Researcher: The target is a carrier domain-containing protein from Nonomuraea.

Target sequence: MDELHEIVTSLIEKTLGMAAGELGPDTELNSAGLTSLRMVELLTELEERLSIEFPDEMIEPGTFRSARSLTDSVRRLVL

Starting minibinder: SEEEFDKATDALVELFRAIQNKDNEGVVETGYYVLDNFAGFLTESQIEAIQKLLKEVRENGKPSEETKLQIKQIMWLFKLIQIEIKEAQ

Here is the predicted structure of the unmutated complex.
């Protein structure tokens, strides 16, 4: 369970060019530089890494607000 | 401008033509061209129509796995534009 949060956080940090451990779970991702193009890159990597498919309705601002919110959404798809 | 609106219309026609012709790689090329150059000229109903057609290509057009992923990424970008337009109202 906590391993999933670590995977999601690491991929966000990679996408944003942040150092490992730099991203807090509640940091607002748009303020940290998560643009629409970067968001699409992140979703692509998450789908590939975790062998999941995000449903269209999950592509909304609440899902991408923070590492915590994105992890919660991913957890629903892997469990 | 009127000239840029005409160019946006031409770009949409090329996208719709690629979809109609089942040219899945052309759908990707023209889809990104519209997004990169003309996203600001699209109406909500045009975006909704694009989304429906791209979904059909993704599900029933038999694209390669790589092209299917690219179409999905294009659909995500159009969806984010649609949300931005709605929130600006």
């Amino acid at each position: 369970m906590d391993e999933l949060h670590e995977i999601v956080t690491s991929l966000i940090e990679k996408t944003l060019g942040m150092a490992a451990g730099e991203l807090g779970p509640d940091t607002e991702l748009n303020s940290a530089g998560l643009t629409s193009l970067r968001m699409v890159e992140l979703l692509t990597e998450l789908e590939e890494r975790l062998s999941i498919e995000f449903p269209d309705e999950m592509i909304e601002p609440g899902t991408f607000r923070s590492a915590r919110s994105l992890t919660d959404s991913v957890r629903r798809l892997v469990l | 401008s009127e000239e840029e609106f005409d160019k946006a219309t031409d770009a949409l026609v090329e996208l719709f033509r690629a979809i109609q012709n089942k040219d899945n790689e052309g759908v990707v090329e023209t889809g990104y061209y519209v997004l990169d150059n003309f996203a600001g000229f699209l109406t909500e109903s045009q975006i909704e129509a694009i989304q429906k057609l791209l979904k059909e290509v993704r599900e029933n057009g038999k694209p390669s796995e790589e092209t299917k992923l690219q179409i999905k990424q294009i659909m995500w970008l159009f969806k984010l534009i649609q949300i931005e337009i709605k929130e600006a109202q």

All structures and binding effects here are computed by a model, not measured.

What does the substitution K72->Y in the binder's fourth helix do?

Modeller: The modelled interface deteriorates sharply. K72 forms a salt bridge with target E47, and with tyrosine the binder cannot be placed reliably. Lost charge and added bulk may both matter.

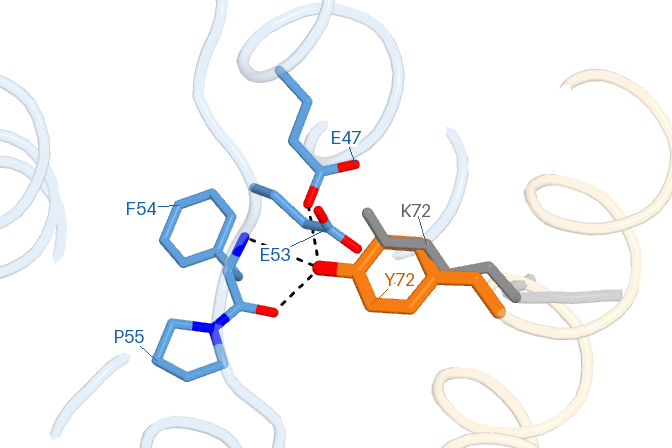
K72->Y near target E47, E53, F54 and P55, with the old side chain gray, the new one orange and target residues blue. Each close-up shows one of several predicted models, with close polar atoms joined by dashes; the description keeps to bonds found in a majority of the models.

Researcher: And I83->V, further along that helix?

Modeller: The predicted effect is positive, making this the running best. Both side chains rest against target P61, so the contacts don't explain the gain.

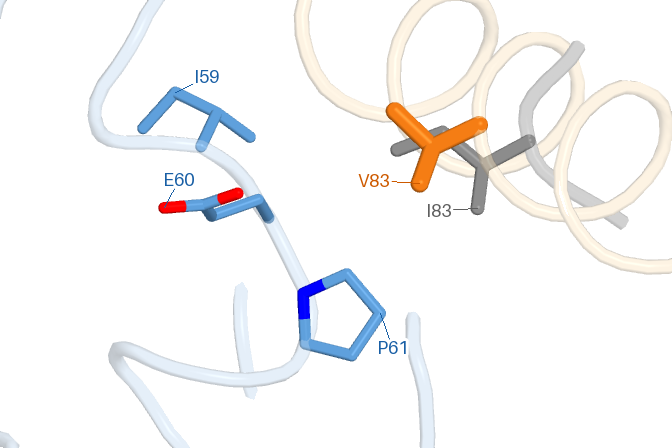
I83->V beside target I59, E60 and P61.

Researcher: With V83 kept, what about V28->I in helix 2?

Modeller: The variant is less likely to bind, by the model. Neither residue consistently touches the target, so the cause may lie within the binder.

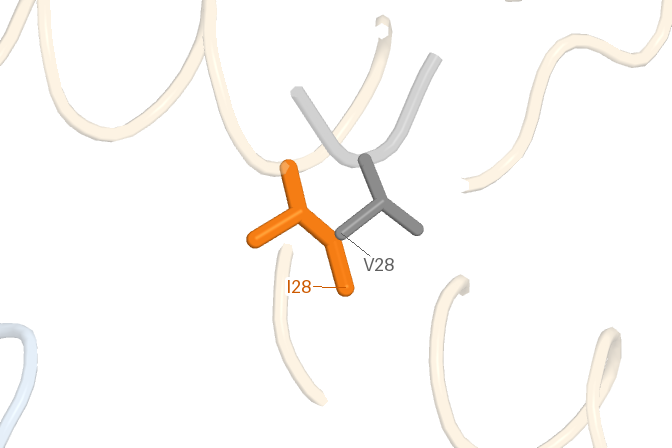
V28->I, with the old binder overlaid on the new pose and no target residue close enough to draw.

Researcher: How does L77->K in helix 4 fare?

Modeller: The predicted effect is strongly negative. Leucine covers target S36, L37 and V40, while lysine leaves the binder's position uncertain. A charge probably suits this largely nonpolar patch poorly.

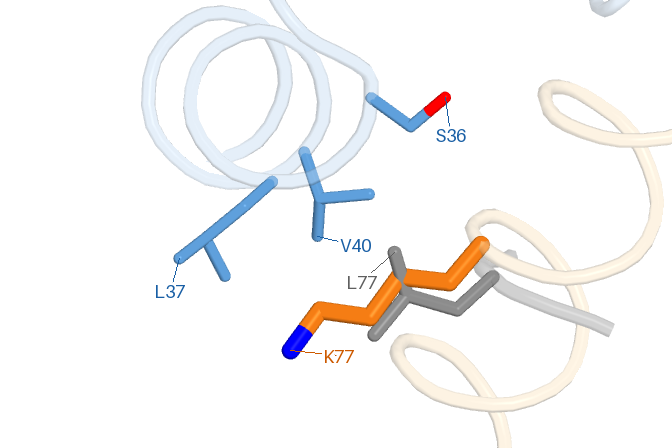
L77->K beside target S36, L37 and V40.

Researcher: What about L80->F, a turn further on?

Modeller: The modelled interface is about as good, so leucine stays. Phenylalanine keeps the contacts with target M39 and I59 and adds S36, but binder L69 loses touch with target T44.

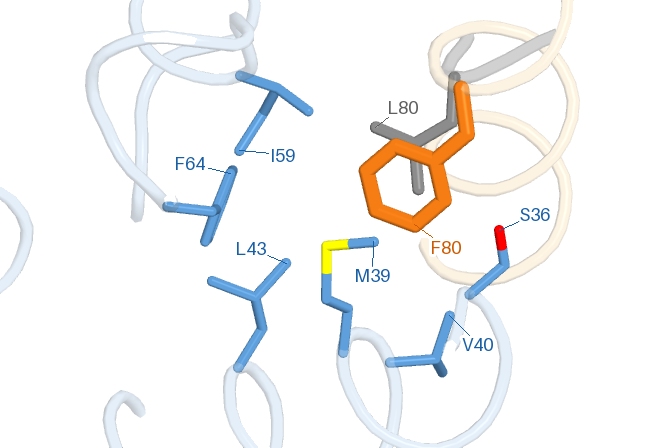
L80->F among target S36, M39, V40, L43, I59 and F64.

Researcher: And L77->N?

Modeller: By the model, binding becomes far less likely. Leucine's contacts with target S36, L37 and V40 give way to no dependable arrangement. Asparagine is neutral, suggesting that polarity, even without charge, is unwelcome here.

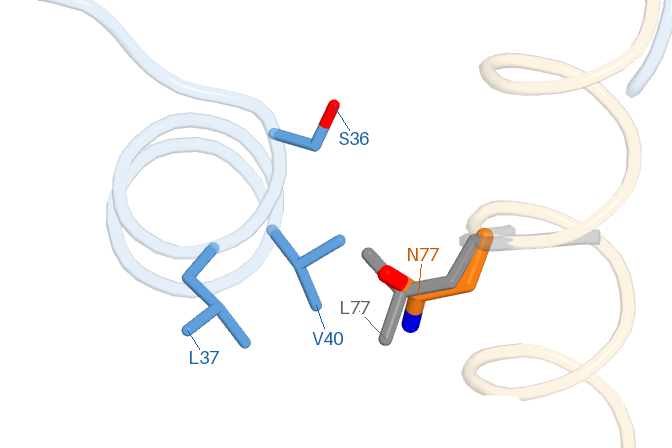
L77->N beside target S36, L37 and V40.

Researcher: What happens with F38->H in helix 2?

Modeller: The modelled interface improves greatly, and this becomes the running best. Neither side chain holds a steady contact with the target. However, binder R17 gains salt bridges to target D56 and E57, and binder M75 now lies against D56. The effect appears indirect, perhaps through a shift in how the binder's helices sit.

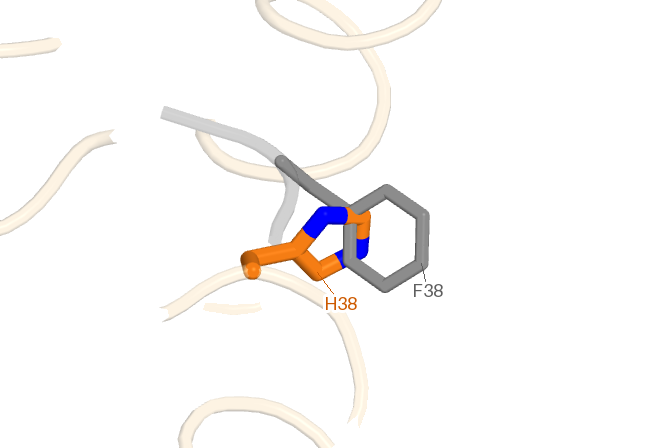
F38->H, with the old binder overlaid on the new pose and no target residue close enough to draw.

Researcher: Carrying H38 and V83, what does Q20->Y in helix 1 do?

Modeller: The predicted effect is neutral, and Q20 stays. Glutamine only grazes target E53, whereas tyrosine hydrogen-bonds to it. That bond may gain little over the bonds both groups could make with water.

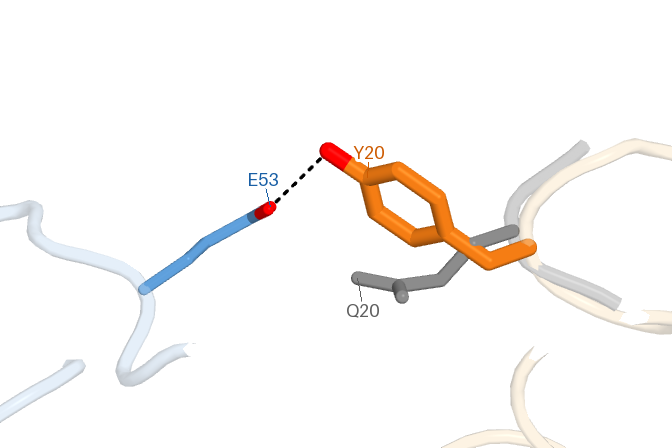
Q20->Y beside target E53.

Researcher: And K79->N in helix 4?

Modeller: This variant is much less likely to bind, by the model. Lysine lies along target D56 and I59, forming a salt bridge with D56 and a hydrogen bond to its backbone. Asparagine keeps only the I59 contact, presumably lacking the reach and charge for the rest.

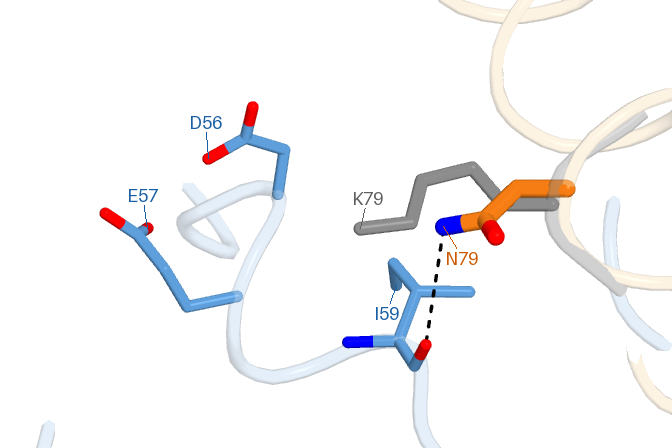
K79->N beside target D56, E57 and I59.

Researcher: How about Q73->T in the same helix?

Modeller: The modelled interface deteriorates badly. Both residues touch target V40, but only glutamine hydrogen-bonds to target T44. Threonine is probably too short to make that bond.

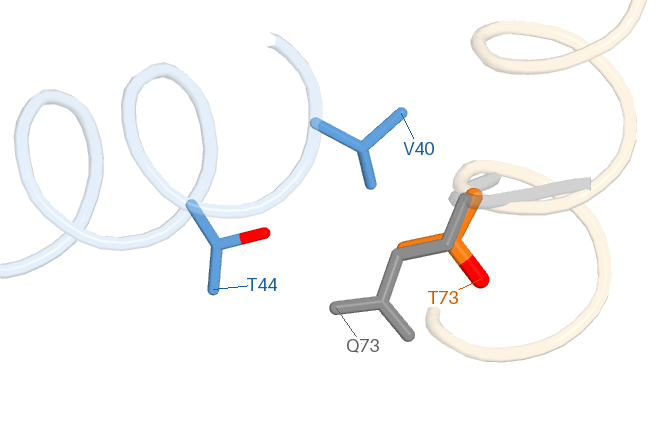
Q73->T beside target V40 and T44.

Researcher: What does K72->E do?

Modeller: Its predicted effect is negative. The salt bridge to target E47 becomes a close approach of like charges, and a new bridge from binder K68 to target E53 doesn't make up for it. Tyrosine's penalty is larger, so charge is probably only part of what matters here.

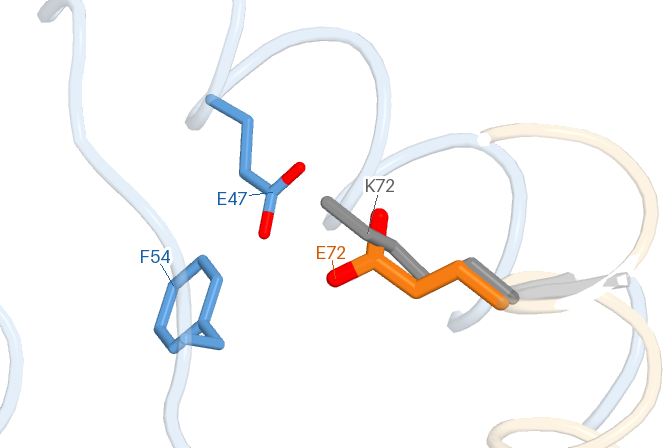
K72->E beside target E47 and F54.

Researcher: And M75->A, also in helix 4?

Modeller: Predicted binding suffers heavily. Methionine rests against target D56, which alanine no longer steadily touches. Binder W76 also loses its contact with target T44, and binder K79 its bond to the D56 backbone, so methionine may help seat the helix.

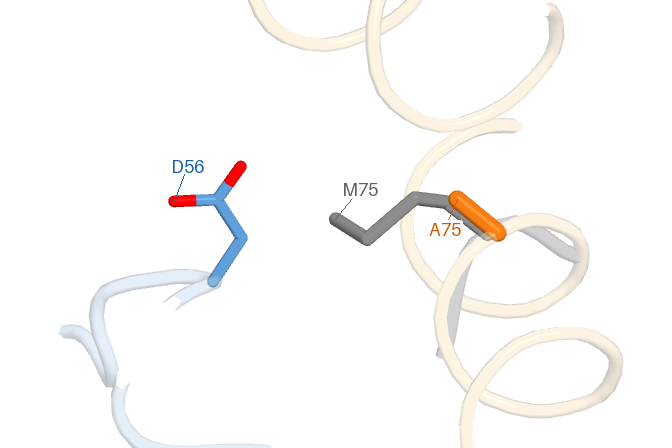
M75->A beside target D56.

Researcher: What about V83->I, restoring the starting residue?

Modeller: The modelled interface improves, giving a new running best. Both residues touch target E60 and P61, so the contacts again offer no explanation. Valine is favored alongside binder F38 and isoleucine alongside H38, so the preference may depend on context.

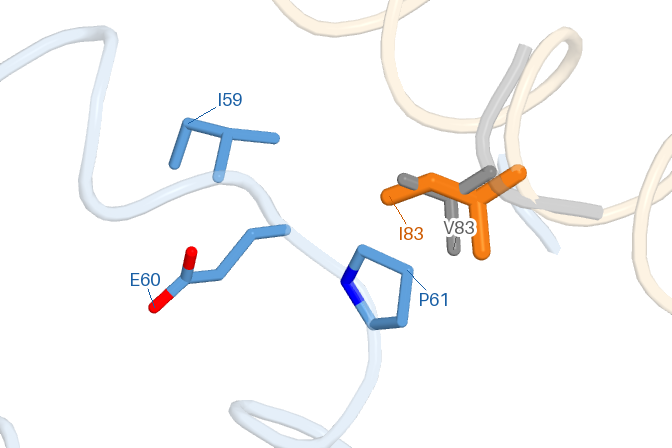
V83->I beside target I59, E60 and P61.

Researcher: With H38 and I83 in place, how does M75->N fare?

Modeller: Binding is less likely, by the model. Asparagine trades methionine's packing against target D56 for a hydrogen bond, while binder R17 loses its bridge to target E57. Together with alanine, this suggests that a long nonpolar side chain fits best.

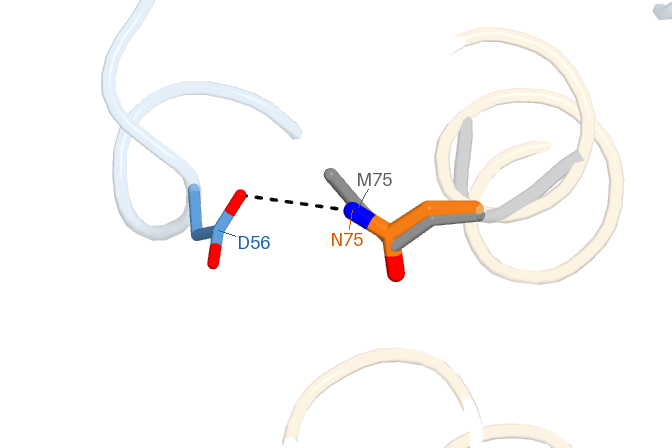
M75->N beside target D56.

Researcher: And I81->L in helix 4?

Modeller: The prediction is essentially unchanged, so I81 stays. Leucine sits more fully against target S36, which isoleucine only brushes, but the extra contact brings no evident benefit.

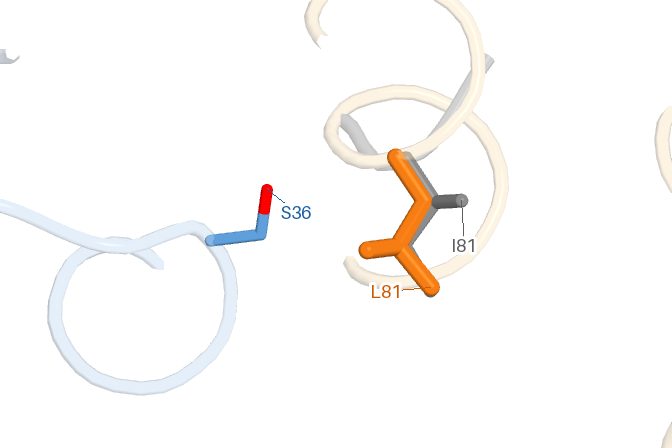
I81->L beside target S36.

Researcher: What is the effect of L77->A?

Modeller: The modelled interface deteriorates. Leucine covers target S36 and V40, whereas alanine just skims V40. The penalty is milder than for lysine or asparagine, suggesting that underfilling this patch costs less than putting a polar group on it.

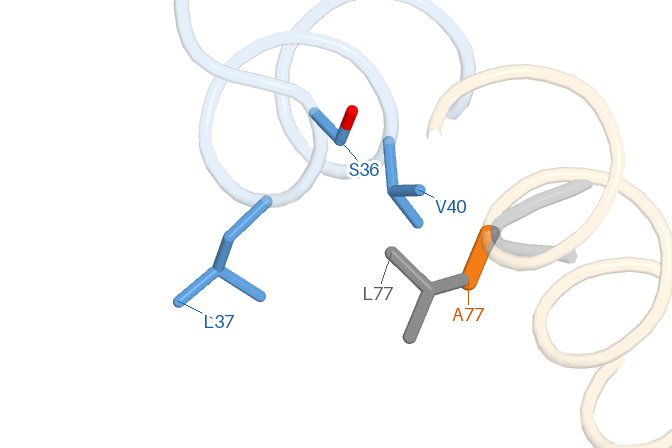
L77->A beside target S36, L37 and V40.

Researcher: And R17->F in helix 1?

Modeller: The predicted effect is negative. Phenylalanine touches target D56 but cannot replace arginine's salt bridges to D56 and E57. Binder M75 also loses contact with D56, and binder W76 with target T44. This acidic pair seems to prefer a positive partner.

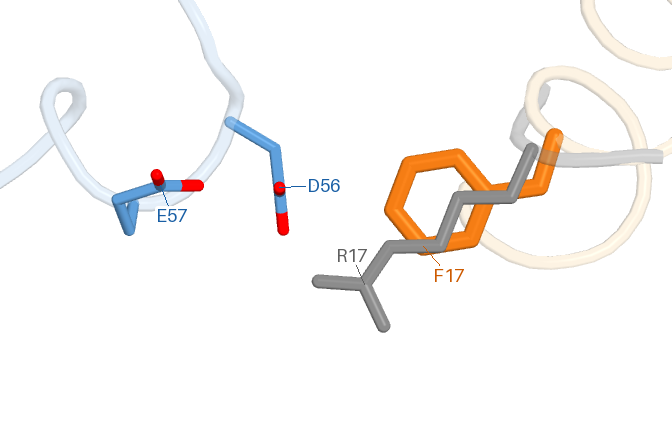
R17->F beside target D56 and E57.

Researcher: Which design comes out best overall?

Modeller: The one carrying F38->H alone, since position 83 returns to isoleucine. By the model, it is far more likely to bind than the start, and its interface is predicted with confidence.

Final sequence: SEEEFDKATDALVELFRAIQNKDNEGVVETGYYVLDNHAGFLTESQIEAIQKLLKEVRENGKPSEETKLQIKQIMWLFKLIQIEIKEAQ

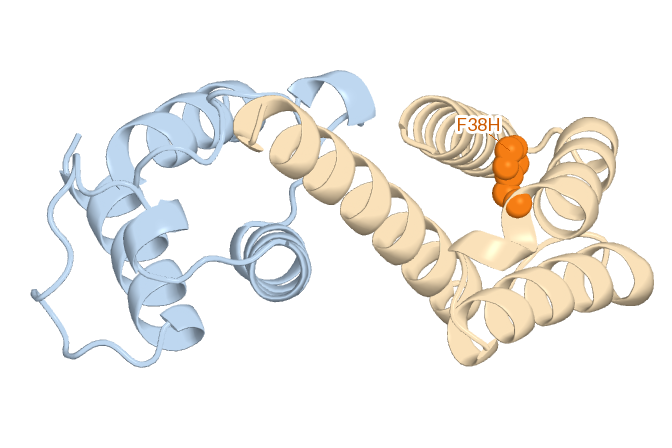
The final complex, with the target pale blue, the binder pale orange and the side chain that differs from the start as orange spheres.

Researcher: What does this target want from a binder?

Modeller: The predictions favor a helix with a nonpolar center. Binder W76, which no variant changes, spans target V40, L43, T44, E47 and I59. Binder L77 covers target S36 and V40, while L80, where phenylalanine is tolerated, meets S36, M39, I59 and F64. Binder I83 rests on target E60 and P61.

Around that center, they favor long side chains on the binder: positive K72 for target E47, R17 for D56 and E57, and K79 reaching D56, along with M75 against D56 and Q73 hydrogen-bonding to T44. Histidine is preferred to phenylalanine at binder position 38, despite making no steady contact.

They disfavor polar or very small residues at binder position 77, shorter ones at 73, 75 and 79, and loss of the positive charge at 17 or 72. An extra contact at the edge does not by itself improve predicted binding.